The starting design is a 73-residue helical minibinder directed against a Nudix hydrolase domain-containing protein. Every structure and effect described here is predicted, and none rests on a binding measurement.

Target sequence: MPPAVSAGLLVHRRGAAGLEVLIAHMGGPFWSRRDEGAWSLPKGEFDPDAETPADAAVREFREELGVDPPAGDRVLLGEFRYGSGKRVTVFAVAAGEWEASDLVFGEFEMEWPPRSGRVARFPEVDRIAWAAPADAERLLVAGQRPALAALRARLGGA

Starting binder: RLRELAEALLRVAKRRGIVPRELSPRAEREVLRVLLSFARQMPEDASPEEAMRDLWEYVQDEGMVGLFEELAR

Structure prediction before any mutation:
Amino acid sequence: MPPAVSAGLLVHRRGAAGLEVLIAHMGGPFWSRRDEGAWSLPKGEFDPDAETPADAAVREFREELGVDPPAGDRVLLGEFRYGSGKRVTVFAVAAGEWEASDLVFGEFEMEWPPRSGRVARFPEVDRIAWAAPADAERLLVAGQRPALAALRARLGGA
Amino acid sequence: RLRELAEALLRVAKRRGIVPRELSPRAEREVLRVLLSFARQMPEDASPEEAMRDLWEYVQDEGMVGLFEELAR
């Protein structure tokens, strides 16, 4: 079976104190009381035979946050292999005038608590934030740190 | 796949002594069912070892250790 592939967007802007990136807190009861390591860039799986990574990254952003991502150029940062074996292609995009407003978080259902027979609904993402690189490094799932490093190198070289 | 992650979590749980290495078919199905619920929530980026560590910490914090002991009987 081929390994799963995903694509995502690392949205960035220049805030008053420097570079900031858009991160999303994972929803559900497991994550509700966790902060460090509980955030992710918007991303998701796609079929590489049916969709380009760039198109998938835009579609996944829209599905998770309920709005279109920034319209600017989507710059390939790289393909990153995570501890799960999954490969994730990440594109950078500058926010420009884009603002994190009017979001509609996608939801999922599952039996919760375990073995309760109860089906509960939870948001896939329950909040977003703009984070400076040091904060993003601490808050993001550790496997996403290489993508953040690639963004910093790209912007520093530009 | 969620099922593949749940099975990987079971292997890690056995290795870490969270559940016995030998489980009856019934016990294995019950443990996998619960692990599938957690797998739905796990970050796809984490290795099964990292995911199980974080999951077990959550289980302990929420007082759910008894659930796993009960399932494995």

The binder lays its second, third and fourth helices against two features of the target: a helical patch formed by P29, F30 and W31, and a stretch of strand and loop running from F108 to R115. The loop between binder helices 2 and 3 reaches a more polar site, lined by target K43, Y82, K86 and Q144. This design is the first running best.

## Variant 1: Q41R

Binder Q41, in helix 2, rests against target P29, F30 and M110 and makes backbone-mediated hydrogen bonds with F30 and W31. Replacing it with arginine is predicted to be deleterious. The variant cannot be placed on the target with confidence, but a longer, charged side chain probably fits poorly among these nonpolar residues.

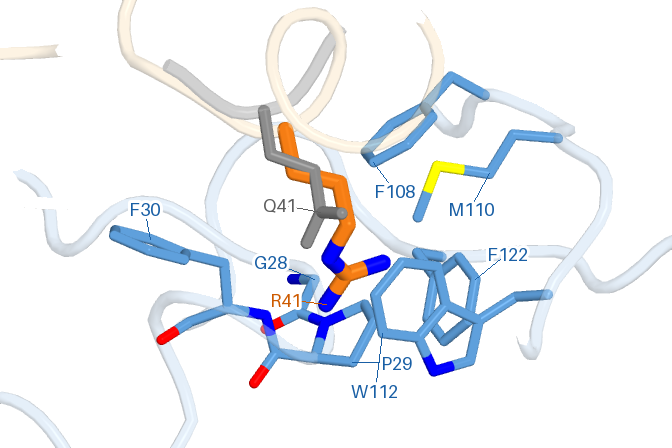
Q41R overlaid on the earlier pose near target P29, F30 and M110, with the old side chain gray, the new one orange and target residues blue. The close-ups each come from a single predicted structure, whose polar contacts are dashed; only those that persist from model to model count as bonds in the text.

## Variant 2: L55W

Tryptophan replaces binder L55, a helix 3 residue that only grazes target F30. The mutation is predicted to destabilize the complex. No reliable pose emerges; the bulky indole may crowd the interface or disturb the binder's own packing.

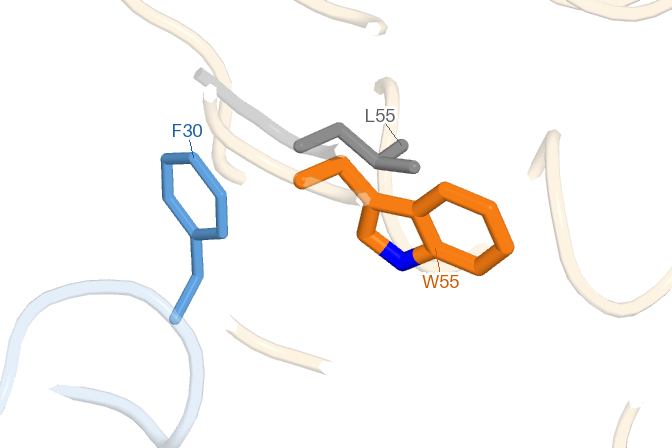
L55W is shown beside target F30.

## Variant 3: E62D

Binder E62, in helix 3, forms a salt bridge with target R33. Shortening it to aspartate is expected to reduce affinity. The new contacts are uncertain, but since the charge is unchanged, the likely problem is a carboxylate that no longer reaches the arginine comfortably.

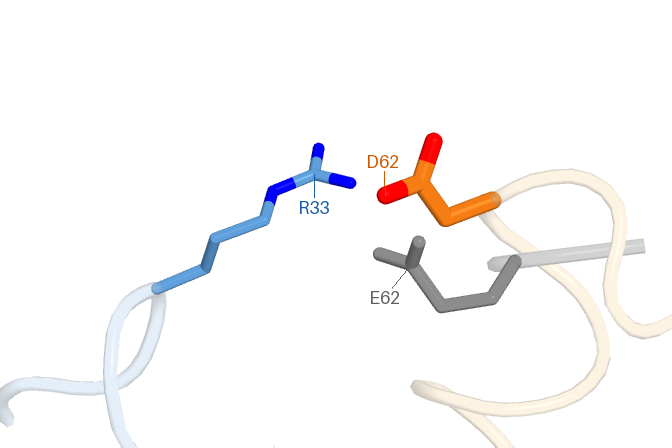
E62D is shown with target R33.

## Variant 4: Y58A

Also in helix 3, binder Y58 lies against target P29, F30 and W112. Cutting it back to alanine is predicted to be deleterious. There is no dependable model of this complex, though a methyl group presumably cannot replace an aromatic ring nestled among proline and aromatic partners.

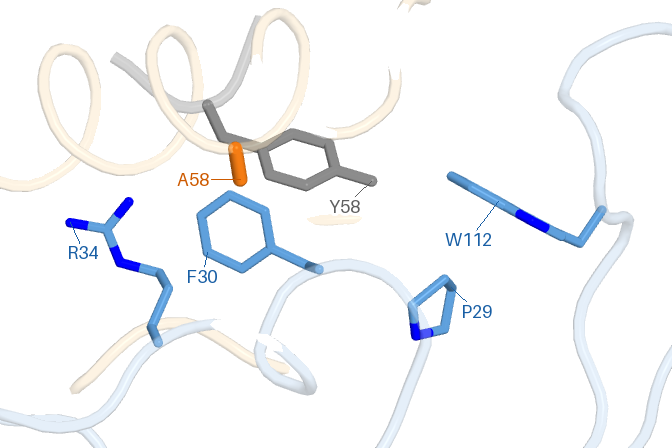
Y58A appears with target P29, F30, R34 and W112.

## Variant 5: L67Y

Binder L67, in helix 4, touches the target loop at P114 and R115. Tyrosine here is predicted to destabilize the complex. The binding mode is unresolved, and the larger ring with its polar hydroxyl may not fit where leucine does.

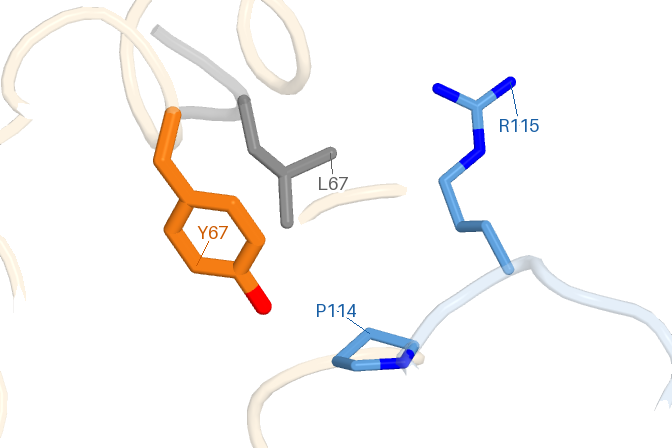
L67Y is superimposed on the earlier pose beside target P114 and R115.

## Variant 6: Q41G

Glycine removes the binder Q41 side chain, which contacts target P29, F30 and M110 and hydrogen bonds to the F30 backbone. Affinity is expected to fall. No convincing pose results. With both arginine and glycine disfavored, the site seems to suit glutamine's particular size and amide group; glycine may also loosen the end of the helix.

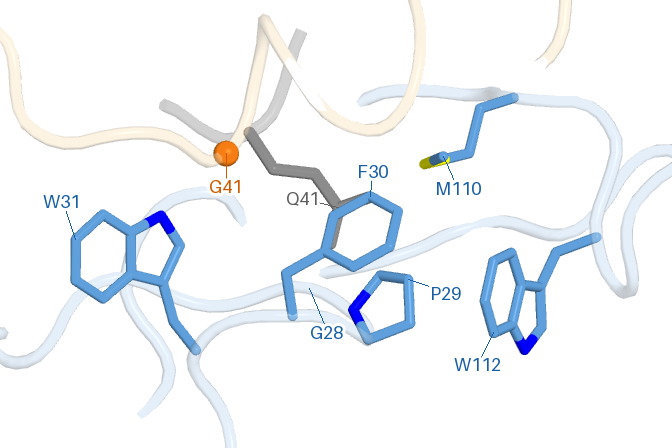
Q41G is shown among target P29, F30, W31 and M110.

## Variant 7: E44P

In the binder loop, E44 pairs with target K43 and K86 and makes a backbone hydrogen bond to S84, although it also lies near the like-charged target E45. Proline at this position is predicted to be deleterious. Its contacts cannot be assigned. Proline removes both the charge and the backbone NH while constraining the loop, and any of these could matter.

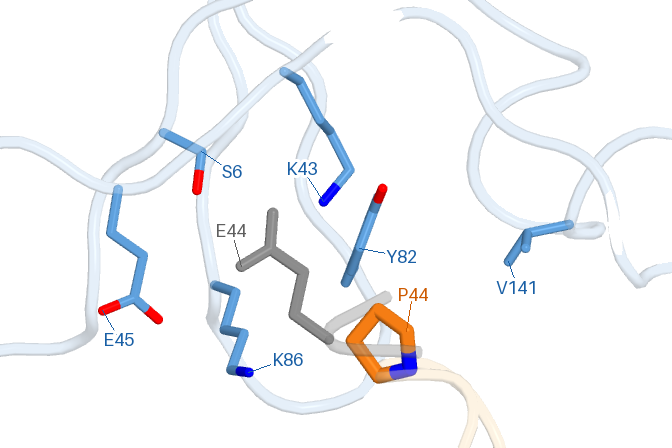
E44P appears with target S6, K43, E45 and K86.

## Variant 8: R1W

The binder's N-terminal R1, which just brushes target M1, becomes tryptophan. This is expected to reduce affinity. The variant has no trustworthy pose, and so marginal a starting contact does not explain the result.

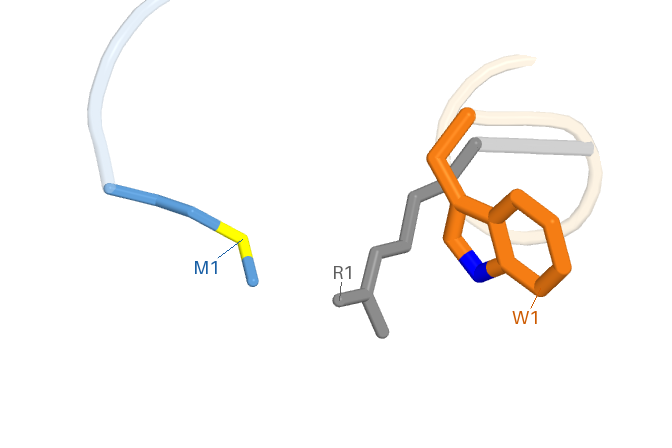
R1W is laid onto the earlier pose next to target M1.

## Variant 9: E30S

Binder E30, in helix 2, makes a salt bridge with target R115. A change to serine is predicted to destabilize the complex. The resulting geometry is uncertain, but a short, neutral side chain would give up that charge pairing, which plausibly accounts for the loss.

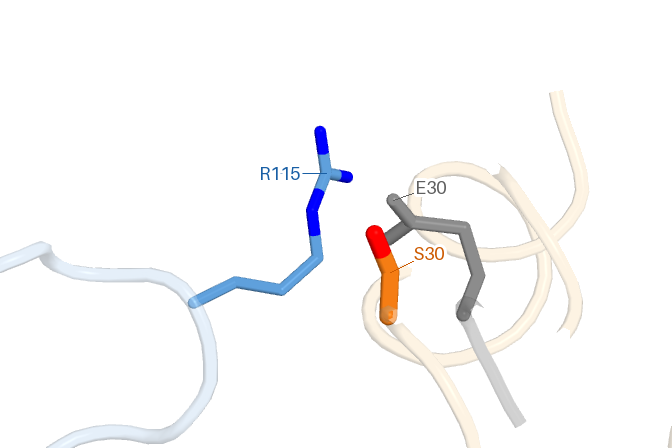
E30S is shown with target R115.

## Variant 10: F38Y

Binder F38, in helix 2, leans on target W112, and tyrosine adds only a hydroxyl to its ring. The mutation is predicted to be deleterious, leaving the starting design as the running best. Without a well-defined pose the reason is tentative: the hydroxyl may clash, or be buried without a hydrogen-bonding partner.

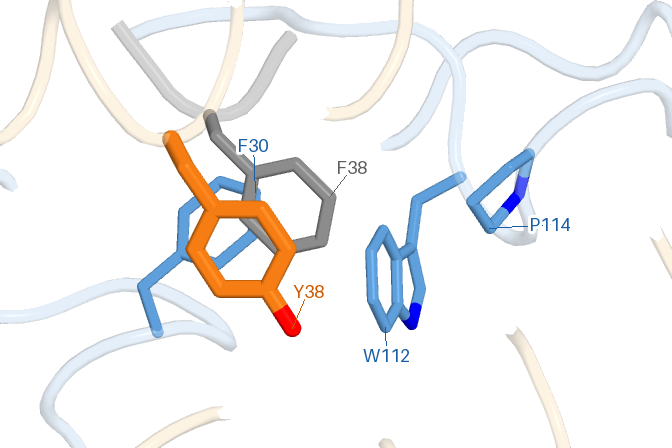
F38Y appears alongside target F30, W112 and P114.

## Variant 11: D45E

Binder D45, in the loop, forms a salt bridge with target K43, touches Y82 and V141, and hydrogen bonds to Q144, while its backbone pairs with that of target G83. Lengthening it to glutamate is predicted to be strongly beneficial, and this variant becomes the running best.

Binder E45 keeps those side-chain interactions, adds packing against target Q144, and shifts the backbone hydrogen bond to target S84. The extra methylene probably lets the carboxylate meet its polar partners while the loop settles more comfortably.

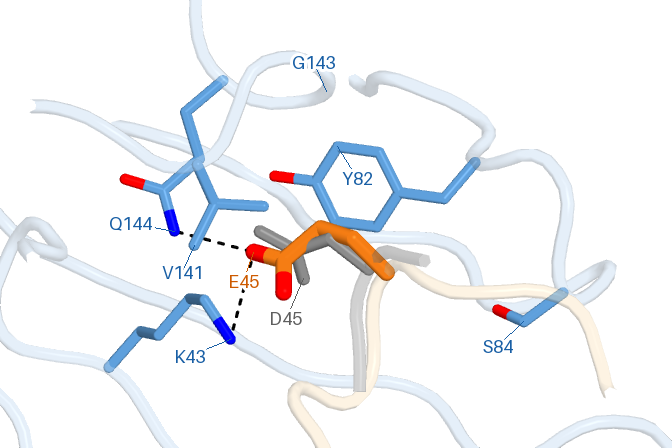
D45E is shown with target K43, Y82, S84, V141 and Q144.

## Variant 12: R40E

Binder R40, in helix 2, lies along target F108 and M110 and forms a salt bridge with target E124. Reversing its charge with glutamate, on the D45E background, is predicted to destabilize the complex severely. No credible arrangement is found. An acid would likely repel E124 and offer less aliphatic surface to the nonpolar residues.

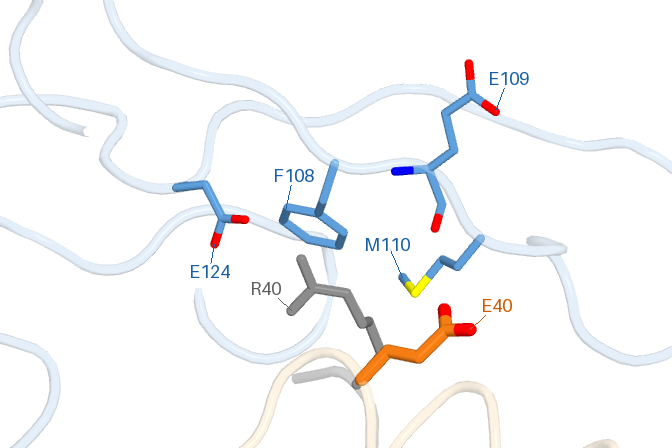
R40E is overlaid on the earlier pose near target F108, M110 and E124.

## Variant 13: E44A

In the running best, binder E44 retains its salt bridges with target K43 and K86 and also hydrogen bonds to target S6. Substituting alanine is expected to reduce affinity.

Alanine preserves the backbone hydrogen bond to target S84 and still touches K86, but the salt bridges and the S6 bond disappear. Together with the proline variant, this suggests that the carboxylate gains more from its partners than it pays for sitting near target E45.

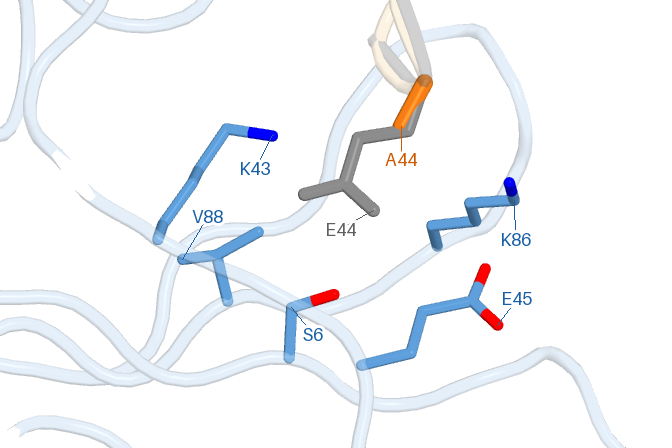
E44A appears among target S6, K43, E45 and K86.

## Variant 14: D54M

Binder D54, in helix 3, makes only glancing contact with target F30 in the running best. Methionine here is predicted to stabilize the complex, so D54M joins D45E in the running best.

The new side chain packs against target F30 and W31. A flexible, nonpolar thioether probably suits these aromatic rings better than a short carboxylate, which is costly to strip of water.

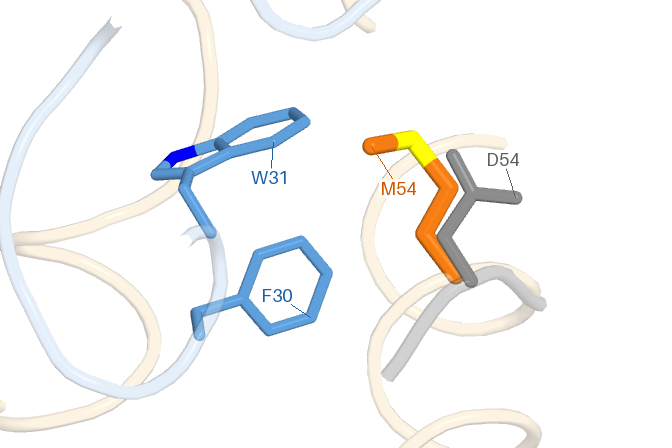
D54M is shown beside target F30 and W31.

## Variant 15: E45L

Binder E45 now contacts target Y82, V141, G143 and Q144, with a salt bridge to K43, a hydrogen bond to Q144 and a backbone bond to S84. Exchanging it for leucine is predicted to be strongly deleterious.

Leucine still touches target K43, Y82 and V141, but the polar interactions are gone. Elsewhere, binder P43 loses target V141, while binder F38 gains contact with target F30 and binder M54 gains a backbone hydrogen bond to target R34. Packing alone apparently cannot substitute for the carboxylate's network.

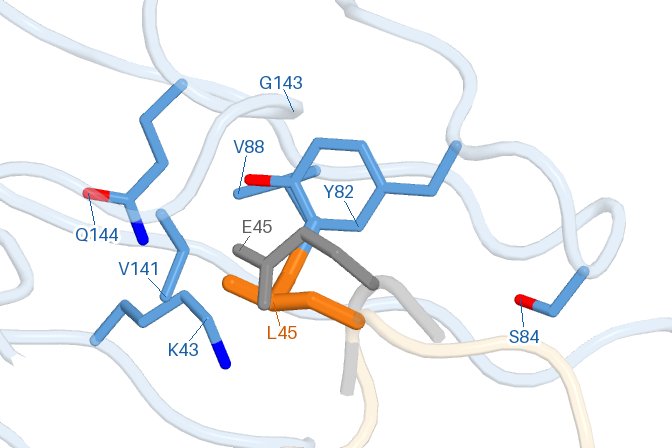
E45L appears with target K43, Y82, V141 and Q144.

## Variant 16: E45N

Asparagine takes the place of the same binder glutamate, the partner of target K43 and Q144. Affinity is expected to drop sharply. The variant cannot be positioned reliably. Across the residues tried here, the site appears to need both charge and reach: aspartate is short, leucine is uncharged, and asparagine is both.

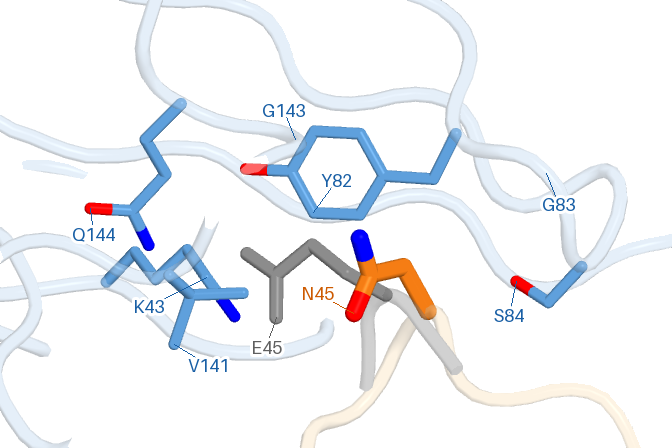
E45N is shown among target K43, Y82, S84 and Q144.

## Variant 17: L71A

Binder L71, near the end of helix 4, rests against target R115. Trimming it to alanine is expected to enhance affinity, and the mutation is carried forward.

Alanine still touches R115, but the surrounding contacts rearrange. Target R115 gives up a salt bridge with binder E70 and recovers the one with binder E30 seen in the starting design, though it also comes near the like-charged binder R26. Binder R33 adds packing against target E111. The smaller side chain may give R115 room to settle toward helix 2, which would make the benefit indirect.

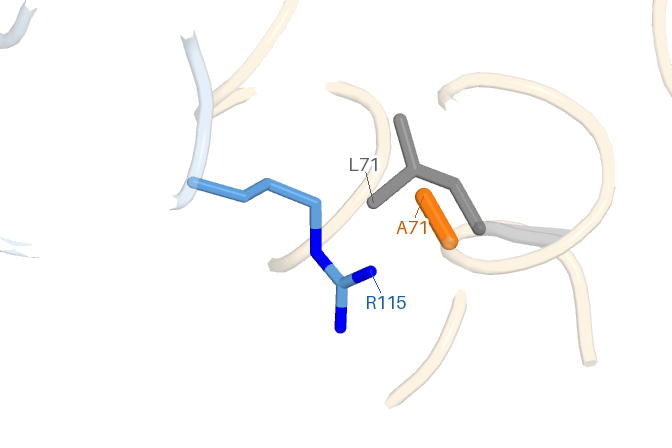
L71A is shown next to target R115.

## The best design and what the target favors

The best design overall combines D45E, D54M and L71A. Its interface is modelled with confidence, and together the mutations are predicted to stabilize the complex greatly relative to the start.

Final binder: RLRELAEALLRVAKRRGIVPRELSPRAEREVLRVLLSFARQMPEEASPEEAMRMLWEYVQDEGMVGLFEEAAR

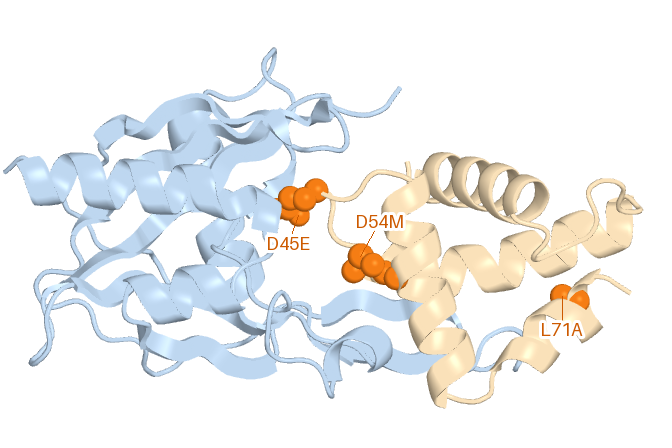
The whole final complex shows the target in pale blue and the binder in pale orange, with side chains that differ from the start as orange spheres.

The predictions favor an acidic binder loop at the target's lysine-bearing site. Glutamate at binder position 45 is the clearest preference, engaging target K43, Y82 and Q144, and the neighbouring binder E44 supports it through target K43 and S6. Other charges should complement the target and be long enough to reach it: binder R40 for target E124, binder E30 for target R115, and binder E62 for target R33.

Over target P29, F30, W31 and W112, the predictions favor closely fitted, largely nonpolar packing from binder F38, M54 and Y58, with binder Q41 supplying a hydrogen bond to the target backbone. Beside target P114 and R115, they prefer leucine at binder position 67 and the smaller alanine at 71.

The changes they disfavor in the binder are neutralizing or shortening the paired glutamates, reversing the charge at 40, stripping the side chain from 41 or 58, and adding bulk, as with tyrosine at 38 or 67, arginine at 41, or tryptophan at 55.